Researcher: The target is a glutaredoxin from Cyanophyceae, and the sequence may be one domain of it.
Target: MKITVVKKMKADGTLCRKSANVIDDLNRLGLVDQIDEFVVAEEHEPTSQGIALALKHNVDAAPFFIVEEGDSTRVYTTYFLFLKEIFNQEVSEDDEIAEIMAQNPDLSFI
Starting binder: GEEEEEELAALGLTEEELKELRRFFEEFKEVMTEELEEAKKSVSEDEEDELDDLFFKTMIEMLKAFIRKIEARRRRRQ

This is the structural model for those sequences.
């Protein structure tokens, strides 16, 4: 199983807040060593490896997570779902719901 | 250079197609970065994060549309 984390770097050379929070959380959980590759999507460089991966997997958000297992590839755009499914981490229902709502603003319209 | 060749393999584009992509992106960056910076002047930090997310989505959509145009041109020449 190969796990790649794609993080977003803003034009000013800093990580976006969501990507920084994901890396901090992985450190807190002691899971960084289980990540095989960290790749940067540079907003100012359309040919950066992270942008290429986003285009390849039809993803329009960062951070996102690529899990390769044998011949299969799974792509997660929801960090807490990635944690729950790949690392069997207990994830707060409130945190999971908040992440889904942030990614799907139309749901708040209901 | 050597980094561009690795990126060519990842994107599936020829060297000439990547040059077109870079020229397109330079035009996009000039316009959209100015609009993004102007919009950020009047919003909170949380709203800045939302604007940054929108910028990324817009960039990806524009790149996808440009690549689809290149692919369509390639098929017409076959």
């Amino acid at each position: 199983m190969k796990i790649t984390v794609v993080k977003k770097m803003k034009a000013d050379g800093t990580l976006c807040r969501k990507s920084a929070n994901v890396i901090d959380d992985l450190n807190r959980l002691g899971l960084v060593d289980q990540i095989d590759e960290f790749v940067v999507a540079e907003e100012h460089e359309p040919t950066s490896q992270g942008i290429a991966l986003a285009l390849k997997h039809n993803v329009d958000a960062a951070p996102f997570f690529i899990v390769e297992e044998g011949d299969s590839t799974r792509v997660y755009t929801t960090y807490f779902l990635f944690l729950k499914e790949i690392f069997n981490q207990e994830v707060s229902e409130d945190d999971e719901i908040a992440e889904i709502m942030a990614q799907n603003p139309d749901l708040s319209f209901i | 250079g050597e980094e561009e060749e690795e990126e060519l393999a990842a994107l599936g584009l020829t060297e000439e197609e990547l040059k077109e992509l870079r020229r397109f992106f330079e035009e996009f960056k000039e316009v959209m970065t100015e609009e993004l910076e102007e919009a950020k002047k009047s919003v909170s930090e949380d709203e800045e994060d939302e604007l940054d997310d929108l910028f990324f989505k817009t960039m990806i959509e524009m790149l996808k549309a440009f690549i689809r145009k290149i692919e369509a041109r390639r098929r017409r020449r076959q």
The structures are predicted, and each effect on binding is a computed judgement of the modelled interface, not a measurement. Take the starting binder as the parent. On its first helix, what happens with glutamate 7 to glutamine and alanine 10 to phenylalanine?

Modeller: Tie, by prediction, so the parent stays as it is. Glu7 of the parent hydrogen-bonds to the target's Thr47 and rests against it. Gln7 gives that up and leans on the target's Gln49 instead. Ala10 only grazes Ala52, whereas Phe10 lies against Lys56. One plausible reading is that the new contacts roughly repay the lost hydrogen bond.

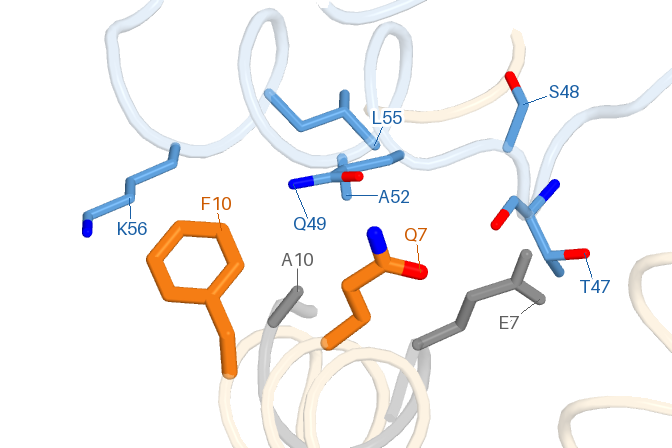
Glutamate 7 to glutamine and alanine 10 to phenylalanine, with the old side chains in gray, the new ones in orange and target residues including Thr47, Gln49 and Lys56 in blue. Here and below, any dashes link polar atoms that lie close in one sampled model; the discussion ignores those that don't recur across predictions.

Researcher: Keep glutamate 7 to glutamine, but pair it with methionine 59 to tyrosine on the third helix. Where does that variant rank?

Modeller: Level with the parent in predicted binding, so neither replacement is kept. Gln7 now has only faint contact with Thr47, Ser48 and Gln49. Met59 sits against the target's Glu43; Tyr59 stays there, adds a hydrogen bond to Glu43's backbone, and reaches Pro46 and Ile51. Elsewhere, the binder's Asp53 loses its salt bridge with Lys8, and Phe56 gains Glu43 but loses Ala41. The gains at Tyr59 are probably offset by these losses.

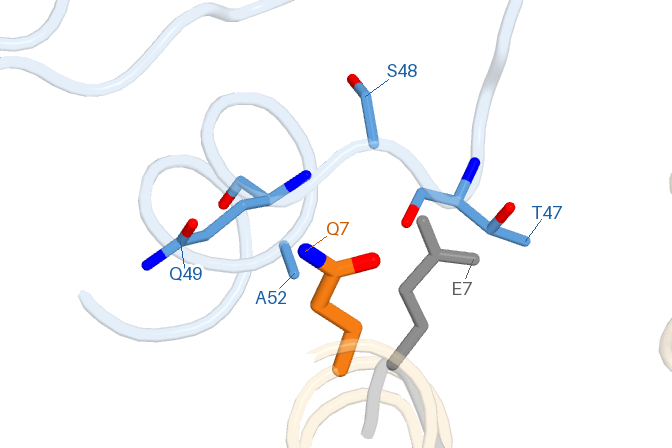
Glutamate 7 to glutamine, shown with the target's Thr47, Ser48, Gln49 and Ala52.

Researcher: Next, two polar positions on the third helix: aspartate 53 to serine and lysine 64 to alanine. Affinity-enhancing, affinity-reducing or neutral?

Modeller: Predicted neutral, and the parent is unchanged. Asp53 forms salt bridges with the target's Lys8 and Lys18; Ser53, which has no charge, merely grazes Lys8. Lys64 lies along Leu55 and hydrogen-bonds to Asn58, while the short Ala64 hardly reaches Leu55. That is a lot of contact to lose without a predicted cost, and the contacts don't explain why.

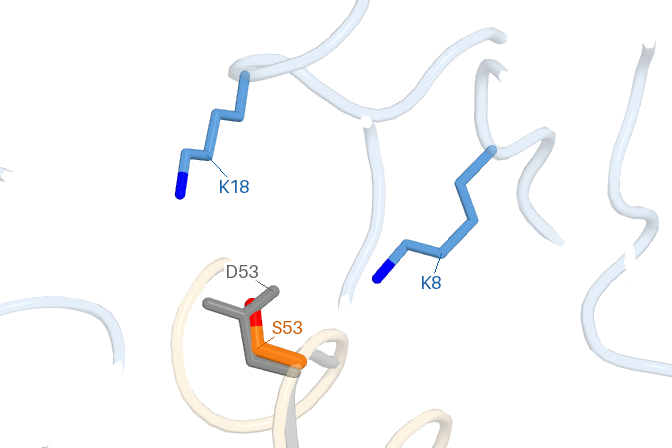
Aspartate 53 to serine, shown with the target's Lys8 and Lys18.

Researcher: Put asparagine at two places on the same helix: isoleucine 60 to asparagine and lysine 64 to asparagine. Gain, loss or no real change?

Modeller: A predicted loss, and the parent stands. Ile60 rests on the target's Ile51 and Asp60. Asn60 keeps Asp60, picks up Leu55 and hydrogen-bonds to the backbone of Val59, but it no longer covers Ile51. Asn64 has only slight contact with Leu55 and Asn58, where Lys64 had packing and a hydrogen bond. A likely factor is a polar side chain replacing a greasy one beside Ile51, though the pair doesn't separate the two effects.

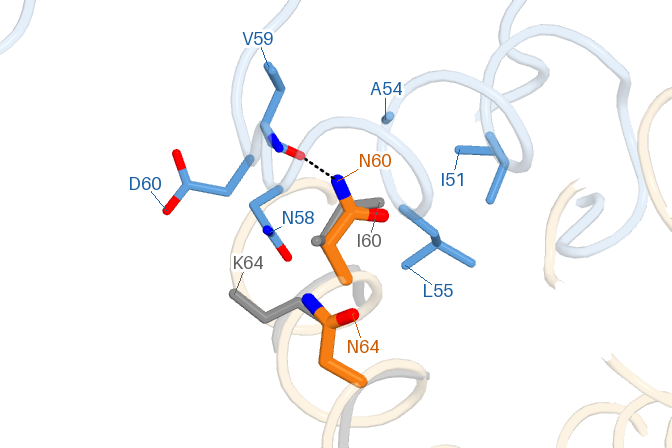
Isoleucine 60 to asparagine and lysine 64 to asparagine, shown with the target's Ile51, Leu55, Asn58, Val59 and Asp60.

Researcher: Now phenylalanine 25 to histidine on the second helix, with methionine 59 to leucine on the third. Better, worse or a tie?

Modeller: Better, as predicted, and both replacements carry forward into a new parent. Phe25 sits against the target's His44 and Pro46. His25 keeps both and adds a hydrogen bond to the backbone of Glu43. Leu59 rests on Glu43, much as Met59 did. Around them, the binder's Asp52 now pairs with Lys10 where it had been near the like-charged Glu43, Glu45 settles against Arg17, and Phe56 reaches Glu43. Histidine probably helps by being both aromatic and polar, but the credit belongs to the pair.

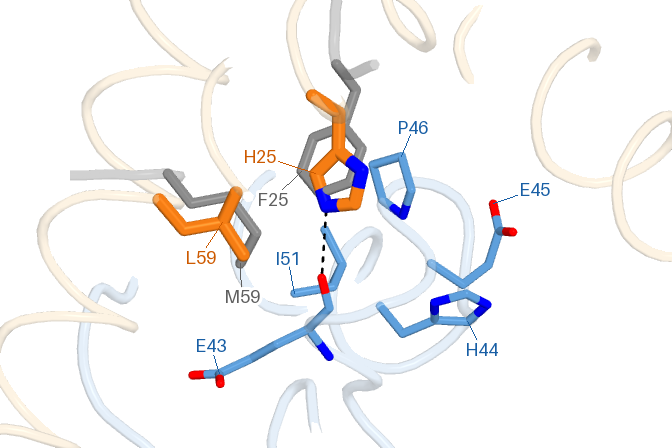
Phenylalanine 25 to histidine and methionine 59 to leucine, shown with the target's Glu43, His44, Pro46 and Ile51.

Researcher: On that parent, try glutamate 7 to valine and lysine 29 to leucine, on the first and second helices. How does the variant rank?

Modeller: Above the parent in predicted binding, so Val7 and Leu29 are both kept. In this parent Glu7 has only weak contact with Thr47, Ser48 and Gln49, while Val7 sits firmly against Thr47. Leu29 covers the target's His44, as Lys29 did. Leu18 gains contact with Thr47, but Asp46 loses a salt bridge with Arg17 and Leu63 loses Leu55. The gain may come from swapping two charged side chains for greasy ones at contacts that need no charge; which one matters more is unresolved.

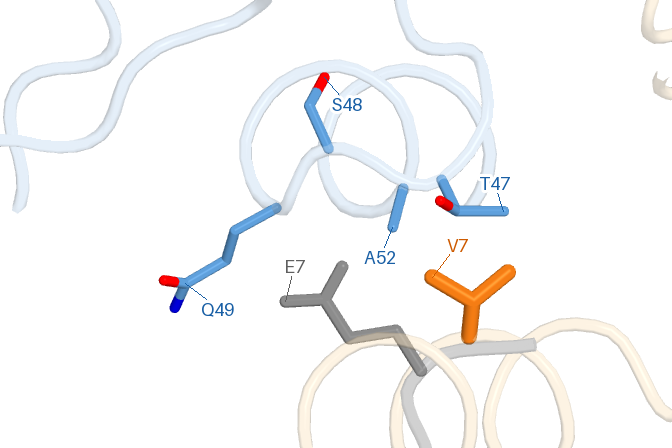
Glutamate 7 to valine, shown with the target's Thr47, Ser48, Gln49 and Ala52.

Researcher: Then arginine 22 to glutamine on the second helix and phenylalanine 56 to lysine on the third. Which class does this variant fall into?

Modeller: Affinity-reducing by prediction, and by a large margin; the parent is retained. Arg22 holds a salt bridge with the target's Glu45 and a hydrogen bond to Thr47. Phe56 is surrounded by Lys8, Ala41, Glu43, Ile51, Asp60, Ala61 and Ala62. With both replaced, the model no longer places the binder reliably, so no new contacts can be read. Putting a positive charge into a largely greasy site that also contains Lys8 is a likely cause, though losing Arg22's charge could contribute.

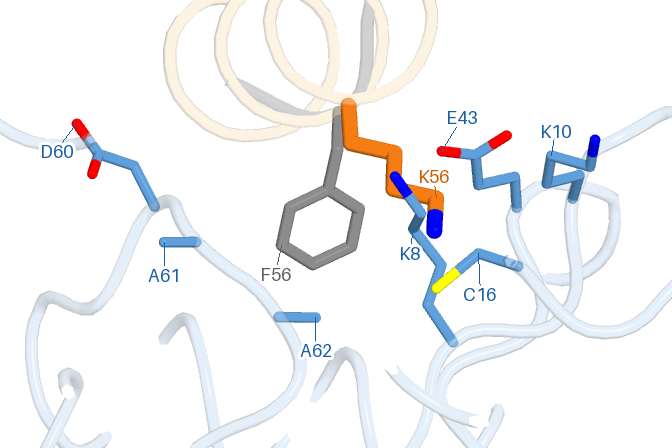
Phenylalanine 56 to lysine, laid onto the parent's pose, with the target's Lys8, Lys10, Glu43, Asp60, Ala61 and Ala62.

Researcher: The same two positions with different side chains: arginine 22 to tyrosine and phenylalanine 56 to methionine. Gain, loss or no real change?

Modeller: No real change is predicted, and the parent remains. Tyr22 can't form a salt bridge, but it hydrogen-bonds to Glu45 and Thr47 and lies against both, as well as Pro46. Met56 keeps Lys8, Asp60, Ala61 and Ala62 but gives up Ala41, Glu43 and Ile51. Ile60 and Leu63 both gain Leu55, Leu21 gains Pro46, and Leu18 loses Thr47. Tyrosine's broad contact may make up for what methionine leaves uncovered.

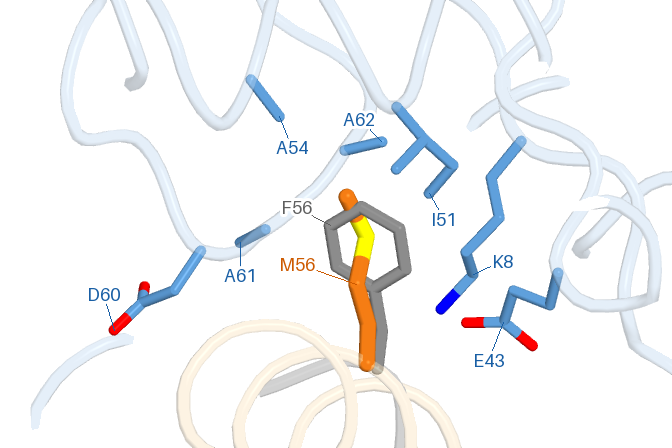
Phenylalanine 56 to methionine, shown with the target's Lys8, Glu43, Ile51, Asp60, Ala61 and Ala62.

Researcher: Back on the third helix, glutamate 61 to threonine and lysine 64 to leucine. Better, worse or a tie?

Modeller: Predicted to tie, so neither is adopted. Glu61 sits near the target's Asp60, another negative charge, and Thr61 removes that clash while making no lasting contact of its own. Leu64 rests on Leu55 and Asn58 but loses the lysine's hydrogen bond to Asn58. Arg22 also gains Pro46, and Ile60 and Leu63 gain Leu55. These look like improvements, yet the prediction doesn't reward them, and the contacts don't say why.

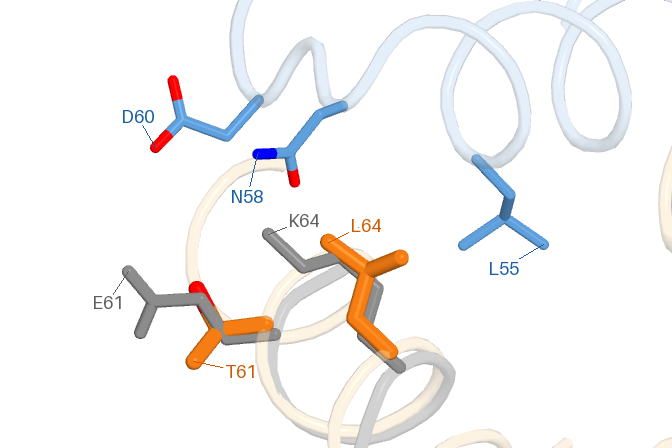
Glutamate 61 to threonine and lysine 64 to leucine, shown with the target's Leu55, Asn58 and Asp60.

Researcher: Two slightly larger greasy side chains: valine 7 to isoleucine on the first helix and threonine 33 to leucine on the second. Where does the variant rank?

Modeller: Level with the parent, by prediction, so Val7 and Thr33 stay. Ile7 keeps Thr47 and extends to the target's Gln49. Leu33 rests on Ala11, which Thr33 only grazes. Both replacements add contact, but probably too little to shift the prediction.

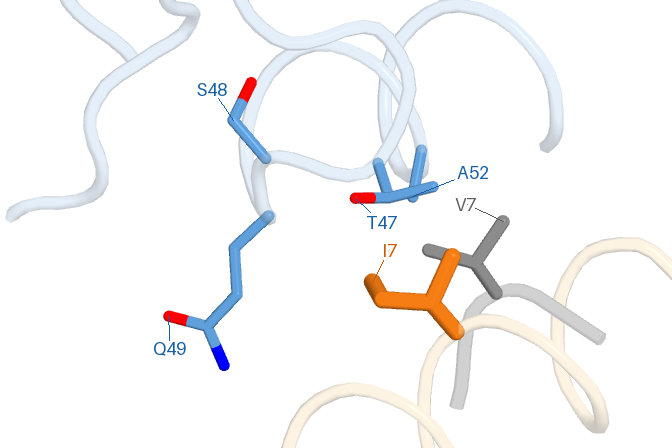
Valine 7 to isoleucine, shown with the target's Thr47, Ser48, Gln49 and Ala52.

Researcher: On the third helix, aspartate 46 to phenylalanine, together with phenylalanine 56 to methionine again. Enhancing, reducing or neutral?

Modeller: Affinity-reducing, the prediction says, and the parent holds. Neither Asp46 nor Phe46 has a lasting contact with the target. Met56 again loses Ala41, Glu43 and Ile51. Arg22 gives up its hydrogen bond to Thr47 while gaining Pro46, and Ile60 and Leu63 gain Leu55. Poorer filling around residue 56 may contribute, but methionine was tolerated there alongside Tyr22, so it can't be blamed alone.

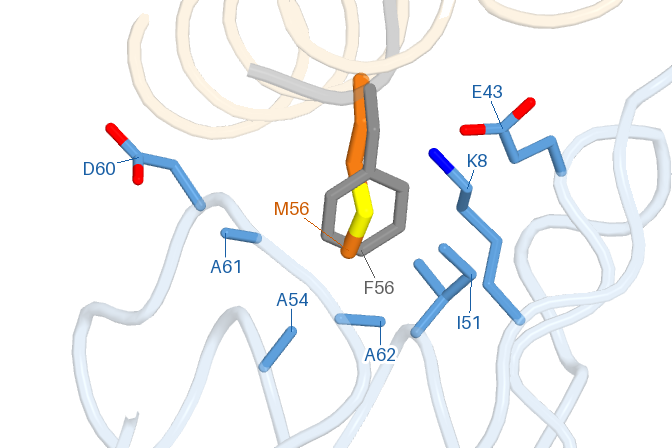
Phenylalanine 56 to methionine, in the variant with phenylalanine 46, shown with the target's Lys8, Glu43, Ile51, Asp60, Ala61 and Ala62.

Researcher: Leucine 11 to methionine on the first helix and glutamate 50 to leucine on the third. Gain, loss or no real change?

Modeller: A gain in predicted binding, and both Met11 and Leu50 pass into the new parent. The direct contacts don't account for it: Leu11 sits against the target's Leu55, which Met11 only skims, and Leu50 makes just a light touch on Ala102 where Glu50 had nothing. Other contacts shift too. Asp46 forms a salt bridge with Arg17, Leu21 meets Pro46 and Leu63 meets Leu55, while Leu18 loses its firm contact with Thr47. Those gains may be the reason, but that is only an inference.

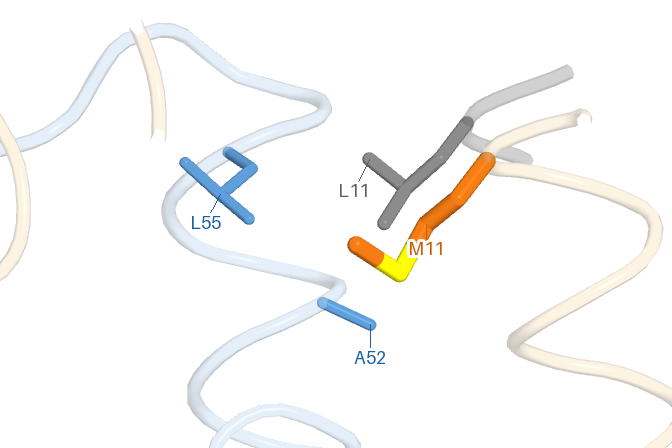
Leucine 11 to methionine, shown with the target's Ala52 and Leu55.

Researcher: From this parent, glutamate 4 to arginine on the first helix and leucine 21 to methionine on the second. Better, worse or a tie?

Modeller: A tie is predicted, and the parent keeps Glu4 and Leu21. Residue 4 has no lasting contact with the target in either form. Met21 rests on the target's Pro46 just as Leu21 does, and Met11 gains Ala52. Exchanging one greasy side chain for another of similar size probably changes little here.

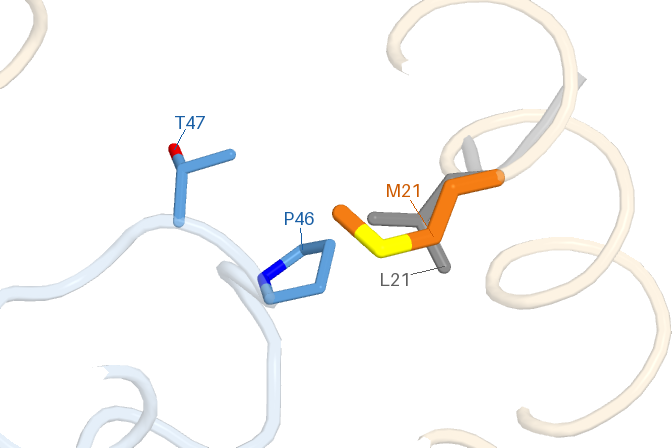
Leucine 21 to methionine, shown with the target's Pro46 and Thr47.

Researcher: Alanine 10 to glutamate on the first helix and isoleucine 67 to valine on the third. How does that rank?

Modeller: Level with the parent, as modelled, so nothing changes. Residue 10 lacks a lasting target contact as alanine or as glutamate. Ile67 just reaches the target's Leu55, and the smaller Val67 doesn't. With so little contact at either position to begin with, a flat result is unsurprising.

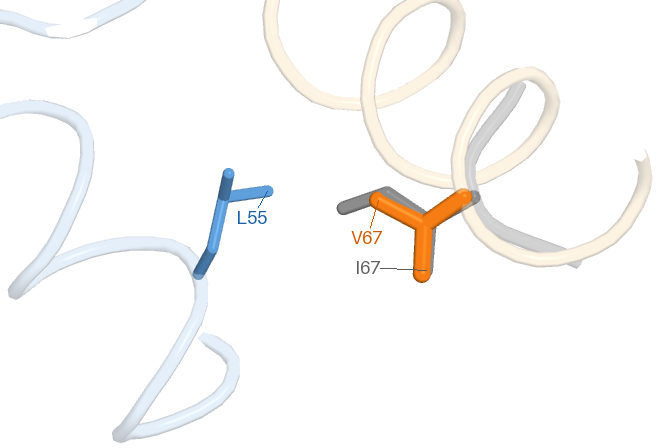
Isoleucine 67 to valine, shown with the target's Leu55.

Researcher: Two neighbours on the third helix: phenylalanine 56 to tryptophan and lysine 57 to tyrosine. Which class?

Modeller: Predicted affinity-reducing, so the parent is kept. Trp56 holds most of what Phe56 touches and adds Ala54, but loses Asp60. Lys57 both rests on Asp60 and forms a salt bridge with it; Tyr57 keeps only the packing. Ile60 loses Asp60 as well. The missing positive charge beside Asp60 may matter, as may tryptophan's extra bulk, and this variant doesn't separate them.

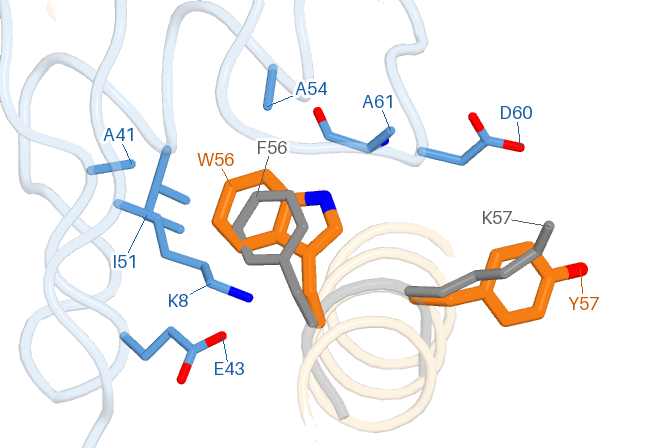
Phenylalanine 56 to tryptophan and lysine 57 to tyrosine, shown with the target's Lys8, Ala41, Glu43, Ile51, Ala54, Asp60 and Ala61.

Researcher: Alanine 10 to glutamate again, now with leucine 18 to glutamate on the second helix. Gain, loss or no real change?

Modeller: No real change in the prediction, and the parent stays. Glu10 comes within slight reach of the target's Lys56. Leu18 has a glancing contact with Thr47, which Glu18 loses. Both positions are probably too far out on the edge of the interface to count for much.

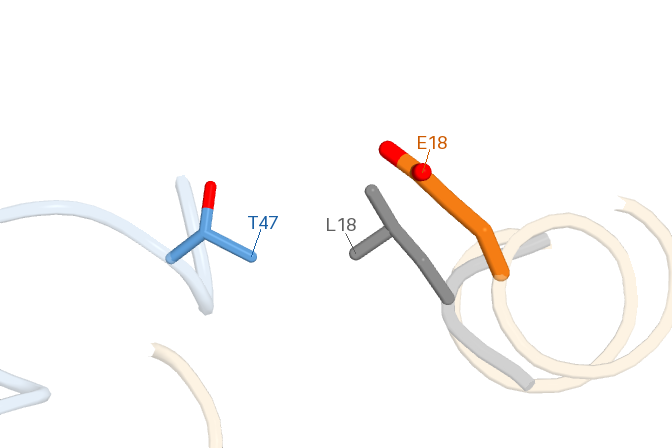
Leucine 18 to glutamate, shown with the target's Thr47.

Researcher: Leucine 18 to glutamate once more, with glutamate 61 to histidine on the third helix. Better, worse or a tie?

Modeller: Another predicted tie, so the parent is unaltered. Glu18 again has no lasting contact. His61 turns an unfavourable closeness to the target's Asp60 into a hydrogen bond, and Ile60 gains Ile51. However, Lys57 loses its salt bridge with Asp60, which may cancel the benefit.

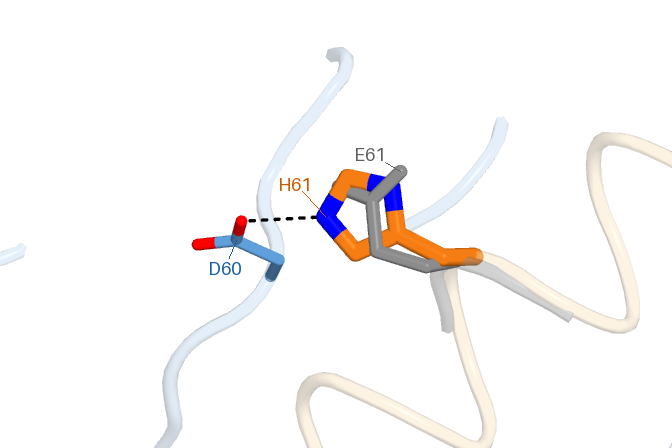
Glutamate 61 to histidine, shown with the target's Asp60.

Researcher: Valine 7 to glutamine on the first helix and phenylalanine 56 to valine on the third. Where does it rank?

Modeller: Far below the parent in predicted binding, so neither is kept. Val56 holds on to Lys8 and Ala61 but loses Ala41, Glu43, Ile51, Asp60 and Ala62. Gln7 swaps Thr47 for Ala52. Contacts also go elsewhere: Leu21 with Pro46, Asp52 with Lys10, and Phe55 with Ala11. Valine is probably too small to fill the space Phe56 occupies, although Gln7 may add to the damage.

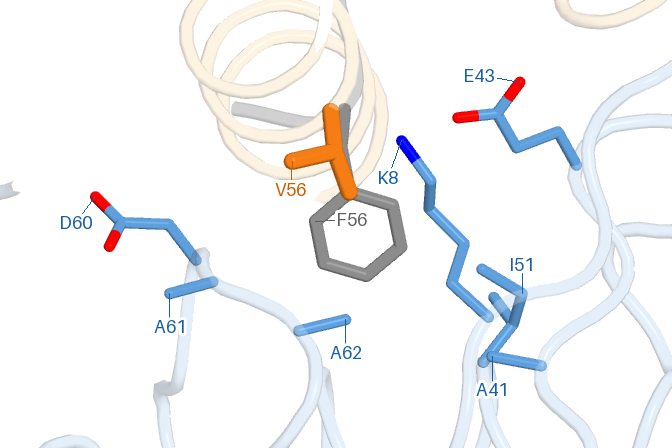
Phenylalanine 56 to valine, shown with the target's Lys8, Ala41, Glu43, Ile51, Asp60, Ala61 and Ala62.

Researcher: Which design is left as the overall best, and what does it say this target wants from a binder?

Modeller: The best is the last parent, predicted to bind far better than the starting binder. It carries Val7, Met11, His25, Leu29, Leu50 and Leu59.
Best design: GEEEEEVLAAMGLTEEELKELRRFHEEFLEVMTEELEEAKKSVSEDEEDLLDDLFFKTLIEMLKAFIRKIEARRRRRQ

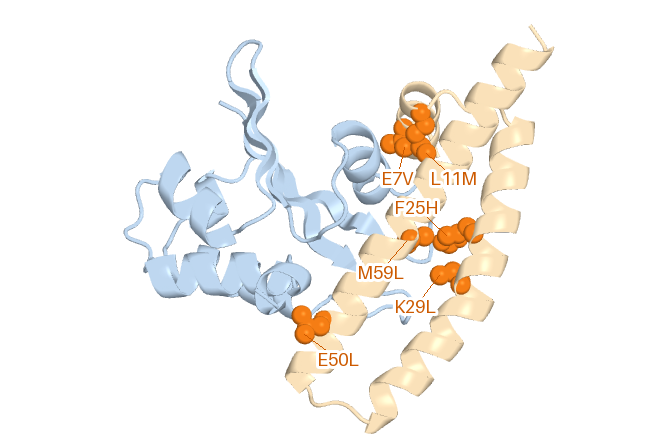
The whole complex, with the target in pale blue, the binder in pale orange, and the side chains that differ from the start as orange spheres.

The predictions favor a large, greasy side chain at binder position 56, facing the target's Lys8, Ala41, Ile51 and Ala61. Phenylalanine is the best seen. Methionine ties in one pair and loses in another, tryptophan's pair loses, and the pairs with lysine or valine do far worse, though each had a partner change.

Beside it, isoleucine at 60 looks preferable to asparagine, and lysine at 57 suits Asp60, but both rest on paired results. Around His44 to Thr47, the favored set is histidine at 25, leucine at 29 and a small greasy residue at 7, with valine and isoleucine about equal. At 22, arginine or tyrosine can serve Glu45 and Thr47; glutamine appears only in a variant that fails badly.

The binder's acids also match the target's basic patch: Glu45, Asp46 and Asp49 face Arg17, Asp52 faces Lys10, and Asp53 faces Lys18. Keeping them is sensible, though serine at 53 carries no predicted cost in its pair. Positions 4, 10, 18, 61, 64 and 67 tolerate most of what was tried, so they are poor places to look for large gains. Above all, avoid charge or a small side chain at 56.